Changing an antibody Fv against PokP3

The target was PokP3, shown here as a sequence that may cover only one domain: MPELTMGELTRILRECAGEGEGVAHDGEFADTLFTDLGYDSLAVLETASRLKRDYGVELTDDEVVDVGTPARLLELARRQIAARS

The starting Fv, with heavy (H:) and light (L:) chains each numbered sequentially: VH: QVQLVESGGGVVQPGRSLRLSCAASGFTVSDYYMHWVRQAPGKGLEWVAIISKDSDLKYYADSVKGRFTISRDNSKNTLHLQMNSLRAEDTAIYYCARDSRSRGSGSFHSGMAVWGQGTTVTVSS VL: QSVLTQPPSVSEAPRQRVTISCSGSSSNFRWNNVNWYQQFPGKAPKLLIYYANKRPSGVSDRFSGSKSGTSASLAISGLQSEDEAYYYCAALALSGAVIVFGGGTKLTVL

Predicted structure:
């Protein structure tokens, strides 16, 4: 499996939800709220389902919908990956 | 032409089961989030269930959780709702609906943009 | 399961503007999963507004949506007799993963 980076997370988000509506594409993406990026809760839940499938990441629906930003989602996922090794 | 056609409704006694089907044409059902929504006679809309395009996510309204199962059959291009332990309050017209978000592209904002005409379920003694 | 409250009915004269409210909790409106549906008697619902304030192709710009921390609104300007219908909001339940409809509002054009 490729390392879970912000780039890889962004790719998964786009596959789950498609292209955003003219939102930030620079380094500010990671710290922008999912709602400001144009995503909804089901898009993020589908992304979390992919993370479970591909990396074994186990997040509850409440954890996912409360995550707020891509950076926070990546942080939660990477903690679980590190804990399994 | 995109179309959804529900079937499988009928009159059944409380405690029995029914299986609803929703035949899709003009698109591949596995490419979209799909919903079931119901409407009791003279009442408003009630969301029932959703299934993701990969079938990894399934969510249900509290009123049907544990009794109803949403599924799809990709070989027949159909959506299904298995309804067990039916109650009088399950009496309604049942609609299937296609969400706007899809596998490849399109809107990533959810919304039920395509609806069938509904199938009627009556649960009575 | 959470409840979205809509007025049972609203009415207004032709060519005027009406708003239909949809009241809930902050958790219902934390995400932008807020939709509005139009339903004529005996017909399936039609999507009017998604993502709180966006219109699908083919929906008149006389329809607009907005939301705040605890409510959403549908506005209809330039009222026409063919706007007489039931209008439903939909948003997230308390968990954020489940959808709930409002009770519906009957619009009458006087």
């Amino acid at each position: 499996m490729p390392e879970l980076t912000m780039g890889e997370l962004t790719r998964i988000l786009r596959e789950c939800a498609g292209e955003g509506e003219g939102v930030a594409h620079d380094g500010e993406f990671a710290d922008t709220l999912f709602t400001d990026l144009g995503y909804d809760s089901l898009a993020v839940l589908e992304t979390a389902s992919r993370l479970k499938r591909d990396y074994g990441v186990e997040l509850t629906d409440d954890e996912v919908v409360d995550v707020g930003t891509p950076a926070r989602l990546l942080e939660l996922a990477r903690r679980q990956i590190a804990a399994r090794s | 032409q995109v179309q959804l056609v529900e079937s499988g409704g009928g009159v059944v006694q409380p405690g029995r089961s029914l299986r609803l089907s929703c035949a899709a044409s003009g698109f591949t059902v596995s490419d979209y989030y799909m919903h079931w929504v119901r409407q009791a006679p003279g009442k408003g809309l009630e969301w029932v269930a959703i299934i993701s395009k990969d079938s990894d996510l399934k969510y249900y309204a509290d009123s049907v959780k544990g009794r109803f199962t949403i599924s799809r059959d990709n070989s027949k291009n159909t959506l299904h709702l298995q309804m067990n332990s039916l109650r009088a309050e399950d009496t309604a017209i049942y609609y299937c609906a296609r969400d706007s978000r899809s596998r490849g592209s399109g809107s990533f904002h959810s919304g039920m943009a395509v609806w069938g005409q509904g199938t009627t379920v009556t649960v009575s003694s | 399961q959470s409840v979205l409250t809509q007025p049972p009915s609203v009415s207004e004269a032709p060519r005027q503007r009406v708003t239909i409210s949809c009241s809930g909790s902050s958790s219902n409106f934390r995400w932008n999963n807020v939709n509005w549906y139009q339903q004529f008697p005996g017909k399936a619902p039609k999507l009017l507004i998604y993502y709180a304030n966006k219109r699908p192709s083919g929906v008149s710009d006389r329809f607009s949506g907005s939301k705040s921390g605890t409510s959403a609104s549908l506005a209809i300007s330039g009222l026409q007799s063919e706007d007489e219908a039931y209008y439903y909001c939909a948003a997230l339940a308390l968990s954020g993963a489940v959808i709930v409809f409002g009770g519906g509002t009957k619009l009458t054009v006087l």

All structures and outcomes below are computed predictions, untested by experiment.

The first variant changed L:Ser95 to Asn, and predicted binding stayed about the same. In CDR-L3, serine only grazed the target's Asp62 and Val65 (target residues carry no prefix). Asparagine also brushed Asp61 but formed nothing firm. The starting design remained the reference, meaning the best design so far.

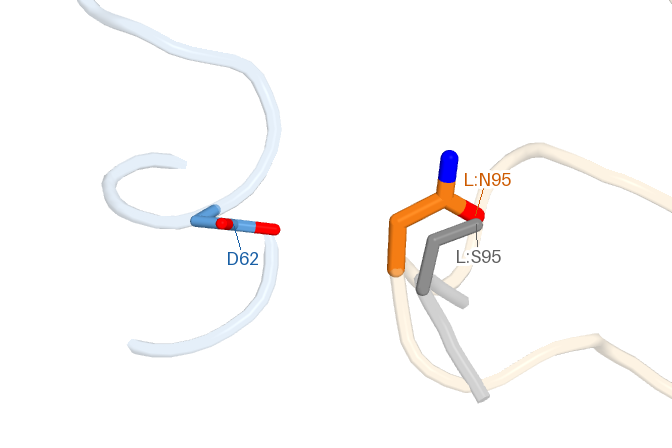
L:Ser95 to Asn near Asp62, with the old side chain gray, the new one orange and the target blue. Here and below, any dashes link polar atoms that lie close in one sampled model; some don't hold up in repeat predictions, and the text doesn't count them.

In silico, combining H:Asp54 to Val, H:Tyr59 to Phe and L:Ala97 to Leu lowered affinity sharply, and the variant was dropped. H:Asp54 had formed a salt bridge with Arg50, H:Tyr59 had hydrogen-bonded to Asp61, and L:Ala97 had skimmed Leu42 and Leu45. Valine and phenylalanine cannot make those polar bonds, but the complex could not be modelled reliably, so the cause remained uncertain.

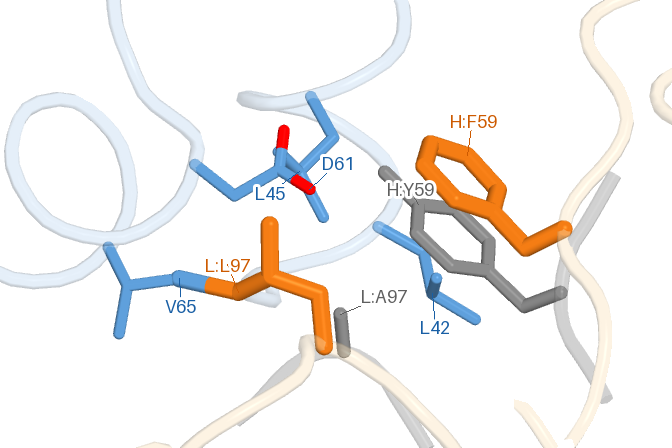
L:Ala97 to Leu and H:Tyr59 to Phe, with Leu42, Leu45, Asp61 and Val65.

With H:Asp56 to His and H:Ser107 to Gly, the complex was predicted to be more stable, and this variant became the reference. In CDR-H2, histidine packed against Arg53, which aspartate had hardly reached, and H:Asp54 gained a salt bridge to that arginine. In CDR-H3, glycine made a backbone hydrogen bond with Ala17 where serine had no lasting contact, perhaps because it bends more freely. Either change could have been responsible.

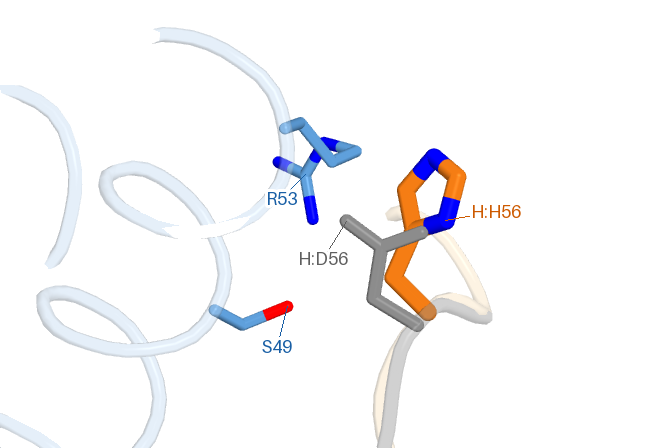
H:Asp56 to His beside Ser49 and Arg53.

The model indicated that L:Ser95 to Gly left the interface about as strong, so the reference stood. Glycine traded a faint contact with Val65 for one with Asp61, suggesting that the serine side chain contributed little.

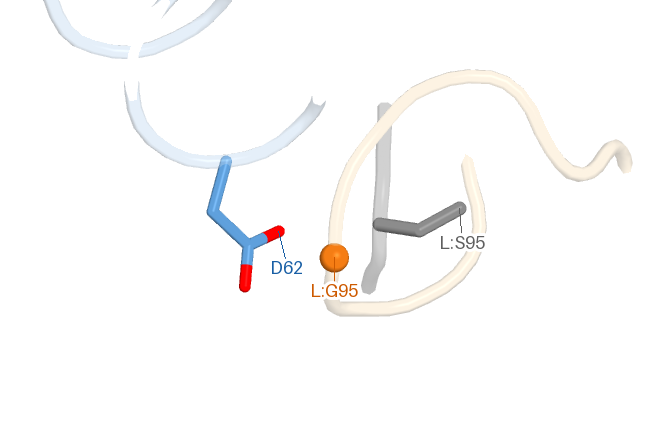
L:Ser95 to Gly near Asp62.

Carrying H:Lys53 to Tyr, H:Ser105 to Arg and L:Ser95 to Asn, the next variant was expected to bind more avidly and became the reference. Lysine had formed a salt bridge with Glu46 and bonded to the Cys16 backbone. Tyrosine both hydrogen-bonded to Glu46 and packed against it, while H:Gly104 gained a backbone bond with Cys16. The other new residues remained peripheral, and two light-chain hydrogen bonds were lost. Tyrosine was the likeliest contributor, though this variant did not isolate it.

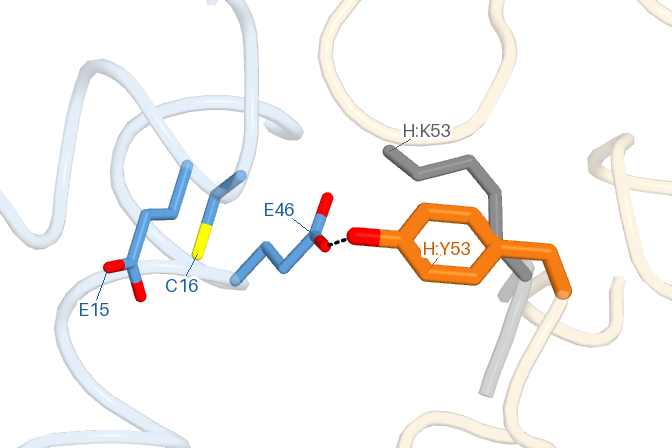
H:Lys53 to Tyr among Glu15, Cys16 and Glu46.

H:Tyr53 to Phe appeared to compromise binding in the calculation and was not kept. The ring still packed against Glu46, but the hydrogen bond disappeared. Since only a hydroxyl group separates these residues, that bond was probably worth having.

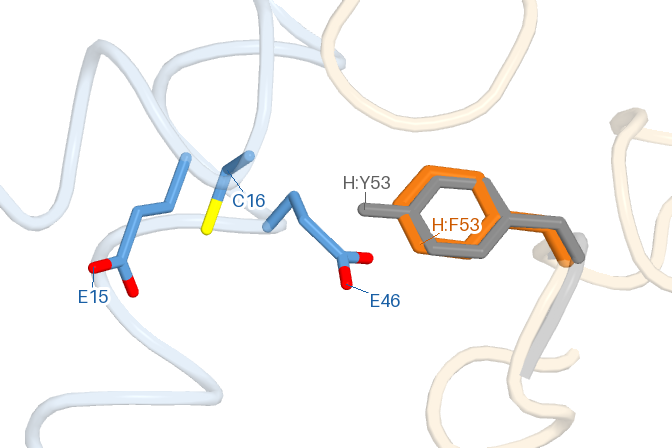
H:Tyr53 to Phe with Glu15, Cys16 and Glu46.

For H:Tyr53 to Gly together with L:Gly96 to Asn, the prediction was a large decrease in binding, and both were discarded. Glycine offered Glu46 neither ring nor hydroxyl, and asparagine lost the backbone hydrogen bond from CDR-L3 to Ser41. The H:Gly104 bond to Cys16 and the L:Arg30 salt bridge to Asp66 also vanished, so the damage spanned both chains.

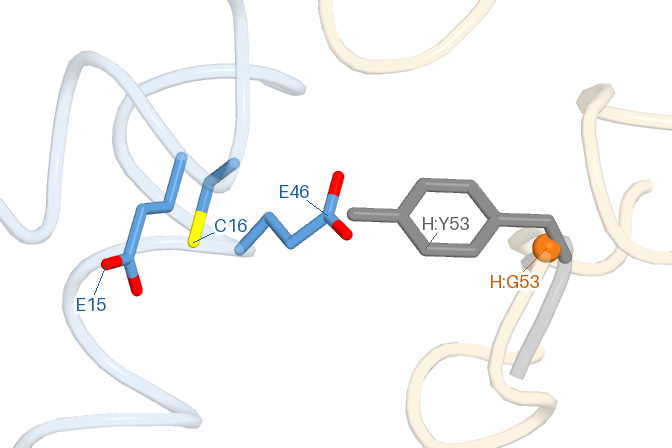
H:Tyr53 to Gly with Glu15, Cys16 and Glu46.

H:Tyr33 to Lys with H:Tyr53 to Arg lowered the computed affinity, leaving the reference in place. Both tyrosines had hydrogen-bonded to Glu46. Arginine formed a salt bridge there and bonded to the Glu15 and Cys16 backbones, but the lysine in CDR-H1 scarcely reached Glu46. H:Arg101 also lost its hold on Asp40 and Leu42. Adding positive charge near an acidic residue was evidently not enough.

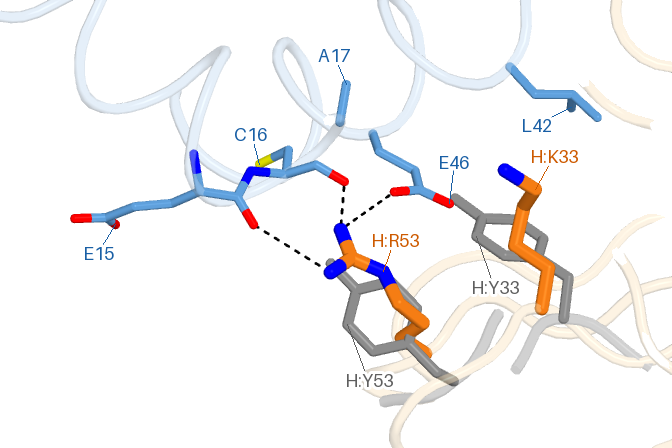
H:Tyr53 to Arg and H:Tyr33 to Lys, with Glu15, Cys16, Leu42 and Glu46.

Given H:Asp54 to Phe and L:Tyr51 to Val, the modelled complex was far less stable, and neither was kept. Phenylalanine removed a like charge beside Glu46 and packed against it, but H:Tyr53 lost its hydrogen bond there. In CDR-L2, valine gave up tyrosine's bond to the Thr35 backbone and its packing on Gly38, presumably being too short. Relieving a repulsion did not offset these losses.

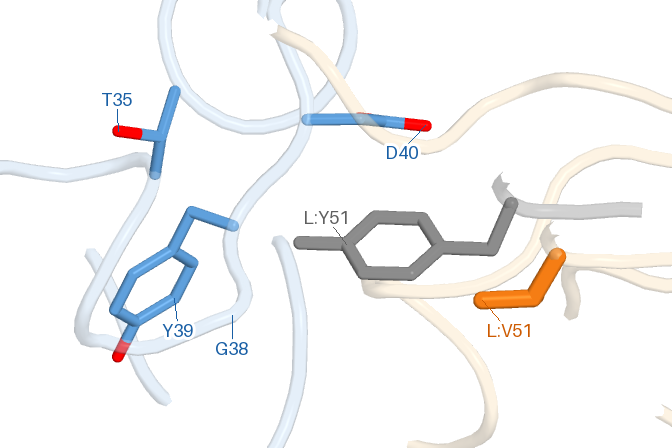
L:Tyr51 to Val facing Thr35, Gly38, Tyr39 and Asp40.

In the model, H:Tyr53 to Phe plus H:Phe108 to Asp weakened the interface, so the reference was unchanged. The hydrogen bond to Glu46 again disappeared. H:Phe108 had packed against Glu21, whereas aspartate found no stable partner in that acidic loop. Because H:Tyr53 to Phe was already unfavorable alone, the cost of the aspartate was unclear.

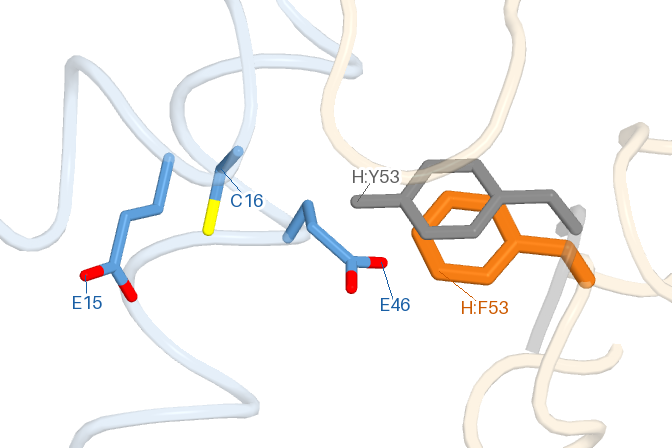
H:Tyr53 to Phe near Glu15, Cys16 and Glu46.

With H:Phe108 to Lys, the binder was expected to bind much as before, and phenylalanine was retained. Lysine preserved the packing against Glu21, added a salt bridge to it and bonded to the Glu19 backbone. Such exposed polar contacts may gain little because they compete with water.

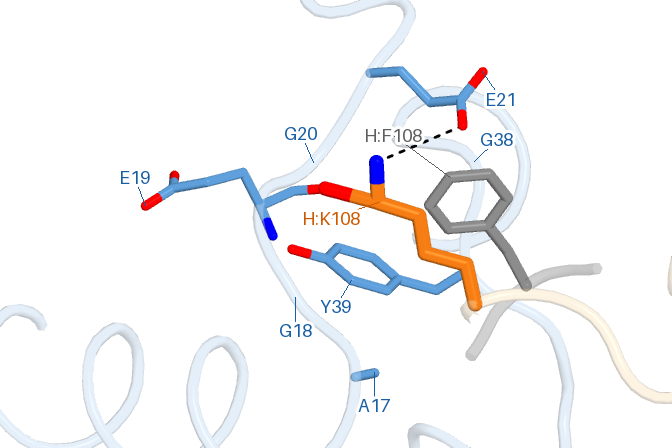
H:Phe108 to Lys along the target's Ala17 to Glu21 stretch, with Gly38 and Tyr39.

H:Tyr59 to Thr appeared to compromise predicted binding severely and was dropped. This CDR-H2 tyrosine had packed against Leu42 and Asp61 and hydrogen-bonded to the latter. Threonine also has a hydroxyl, but it made no lasting contact, and light-chain links to Asp40, Ser41 and Asp66 were lost too. The reach and surface of the ring probably mattered.

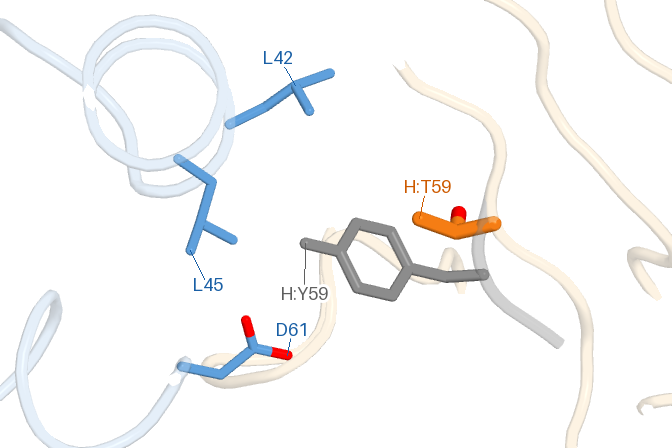
H:Tyr59 to Thr opposite Leu42, Leu45 and Asp61.

The forecast for H:Asp54 to Thr, H:Gly104 to Leu and H:Gly106 to Ser was a steep decrease in binding, and the reference stood. H:Asp54 had sat near Glu46, H:Gly104 had bonded backbone to backbone with Cys16, and H:Gly106 had lightly touched Ala17. Side chains on these glycines might have hindered the close approach of CDR-H3, but no trustworthy arrangement emerged to show it.

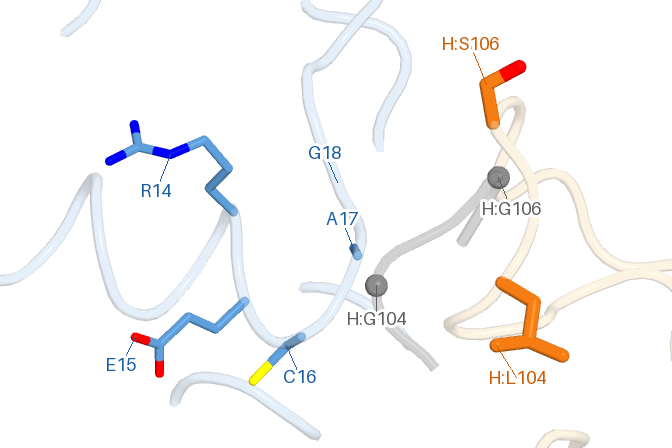
H:Gly104 to Leu and H:Gly106 to Ser, overlaid on the reference pose beside the target's Arg14 to Gly18 stretch.

In silico, L:Gly96 to Ser raised affinity, giving a new reference. Both residues made the same backbone hydrogen bond to Ser41, so the local contact did not explain the gain. Elsewhere, H:Tyr59 added packing on Leu45 and L:Arg30 traded Asp66 for Thr35, while L:Trp31 lost its packing on Phe34 and Thr35. Serine may have shifted how the Fv was seated.

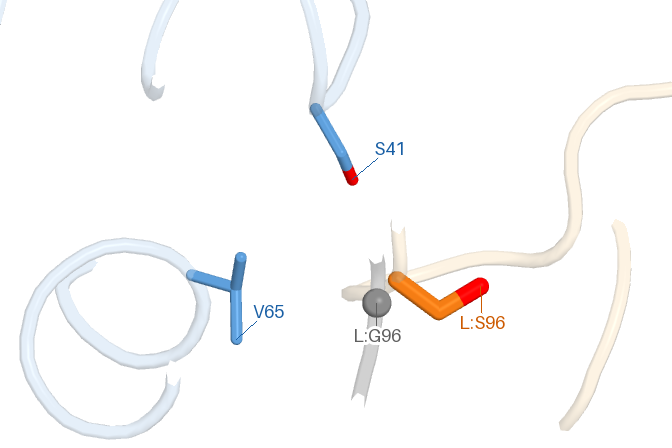
L:Gly96 to Ser with Ser41 and Val65.

After H:Ser55 to Gly, the complex was computed to be about as stable as before, and serine stayed. Neither residue made a persistent contact with the target from this CDR-H2 position.

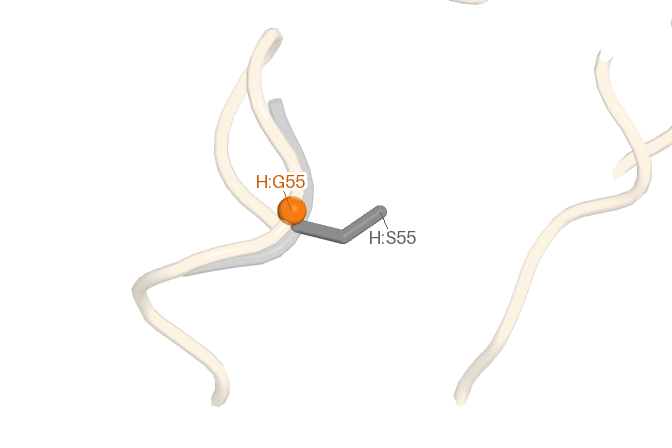
H:Ser55 to Gly, with no target residue close enough to draw.

According to the model, H:Leu57 to Lys, H:Ser102 to Gly and H:Gly106 to Ser greatly weakened the interface, and none was kept. H:Leu57 had packed against Leu45 and Glu46, H:Ser102 had grazed Cys16, and H:Gly106 now had a backbone bond with Ala17. A charge against Leu45 or a less pliable CDR-H3 could each have hurt, but the variant's placement was too uncertain to tell.

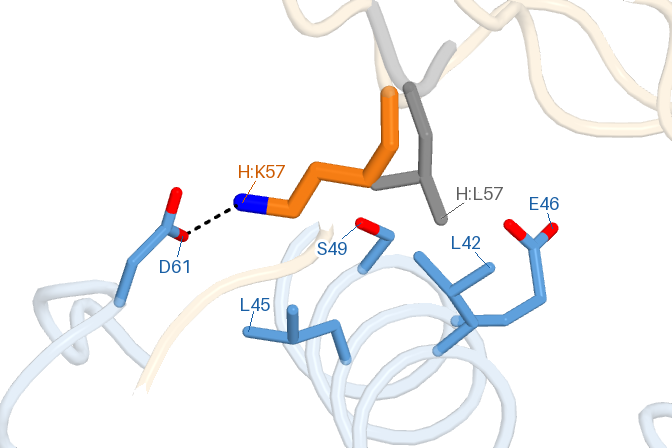
H:Leu57 to Lys among Leu42, Leu45, Glu46, Ser49 and Asp61.

With H:Tyr53 to Lys, L:Arg30 to Asn and L:Ser96 to Gly, the binder was expected to bind less avidly, so the reference held. Lysine recovered its original bonds to Glu46 and Cys16, but H:Gly104 lost its backbone bonds to Glu15 and Cys16. In CDR-L1, asparagine gave up arginine's hydrogen bond to Thr35 and salt bridge to Asp36. Glycine kept the Ser41 bond but reversed an earlier gain, so the blame could not be apportioned.

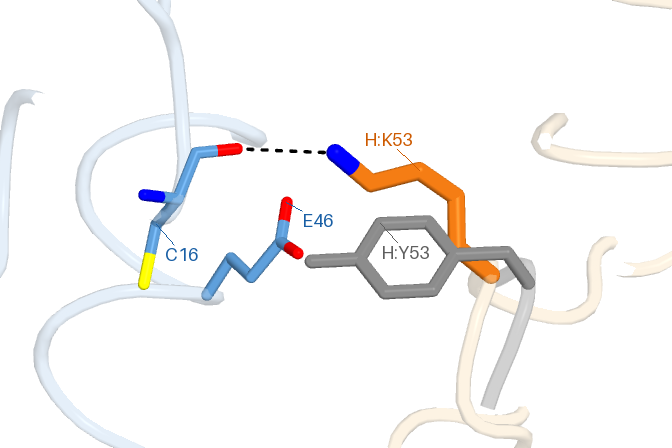
H:Tyr53 to Lys with Cys16 and Glu46.

The best design overall carried H:Lys53 to Tyr, H:Asp56 to His, H:Ser105 to Arg, H:Ser107 to Gly, L:Ser95 to Asn and L:Gly96 to Ser. Its interface was modelled with confidence, and it was predicted to bind far better than the starting Fv.

Its sequence was: VH: QVQLVESGGGVVQPGRSLRLSCAASGFTVSDYYMHWVRQAPGKGLEWVAIISYDSHLKYYADSVKGRFTISRDNSKNTLHLQMNSLRAEDTAIYYCARDSRSRGRGGFHSGMAVWGQGTTVTVSS VL: QSVLTQPPSVSEAPRQRVTISCSGSSSNFRWNNVNWYQQFPGKAPKLLIYYANKRPSGVSDRFSGSKSGTSASLAISGLQSEDEAYYYCAALALNSAVIVFGGGTKLTVL

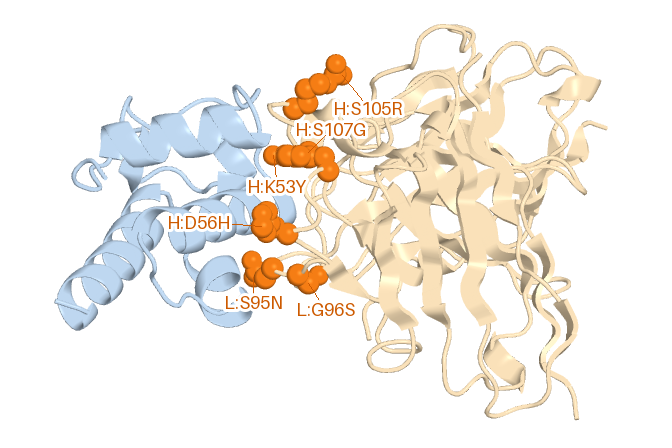
The final complex, with the target pale blue, the binder pale orange and the changed side chains as orange spheres.

Against PokP3, the predictions favored tyrosines that both packed and hydrogen-bonded: H:Tyr53 at Glu46, supported by a bond from H:Tyr33, and H:Tyr59 across Leu42, Leu45 and Asp61. Nearby, H:Leu57 covered Leu45, while H:Asp54 and H:His56 met Arg53. They also favored a glycine-rich CDR-H3, whose backbone at H:Gly104 and H:Gly106 paired with the target's Glu15 to Gly18 stretch, and a small serine at L:96 beside Ser41. Positive side chains served acidic partners, with H:Arg101 at Asp40, L:Arg30 at Asp36 and L:Lys54 at Glu21. H:55 and L:95 tolerated the small residues tried, and H:108 accepted phenylalanine or lysine.

The clearest predicted warnings were against removing the hydroxyl at H:53 or the ring at H:59. Replacing H:Asp54, H:Leu57, L:Tyr51 or the glycines at H:104 and H:106 also looked risky, though these were tested only in combination. Extra salt bridges did not by themselves improve predicted binding to this acidic surface.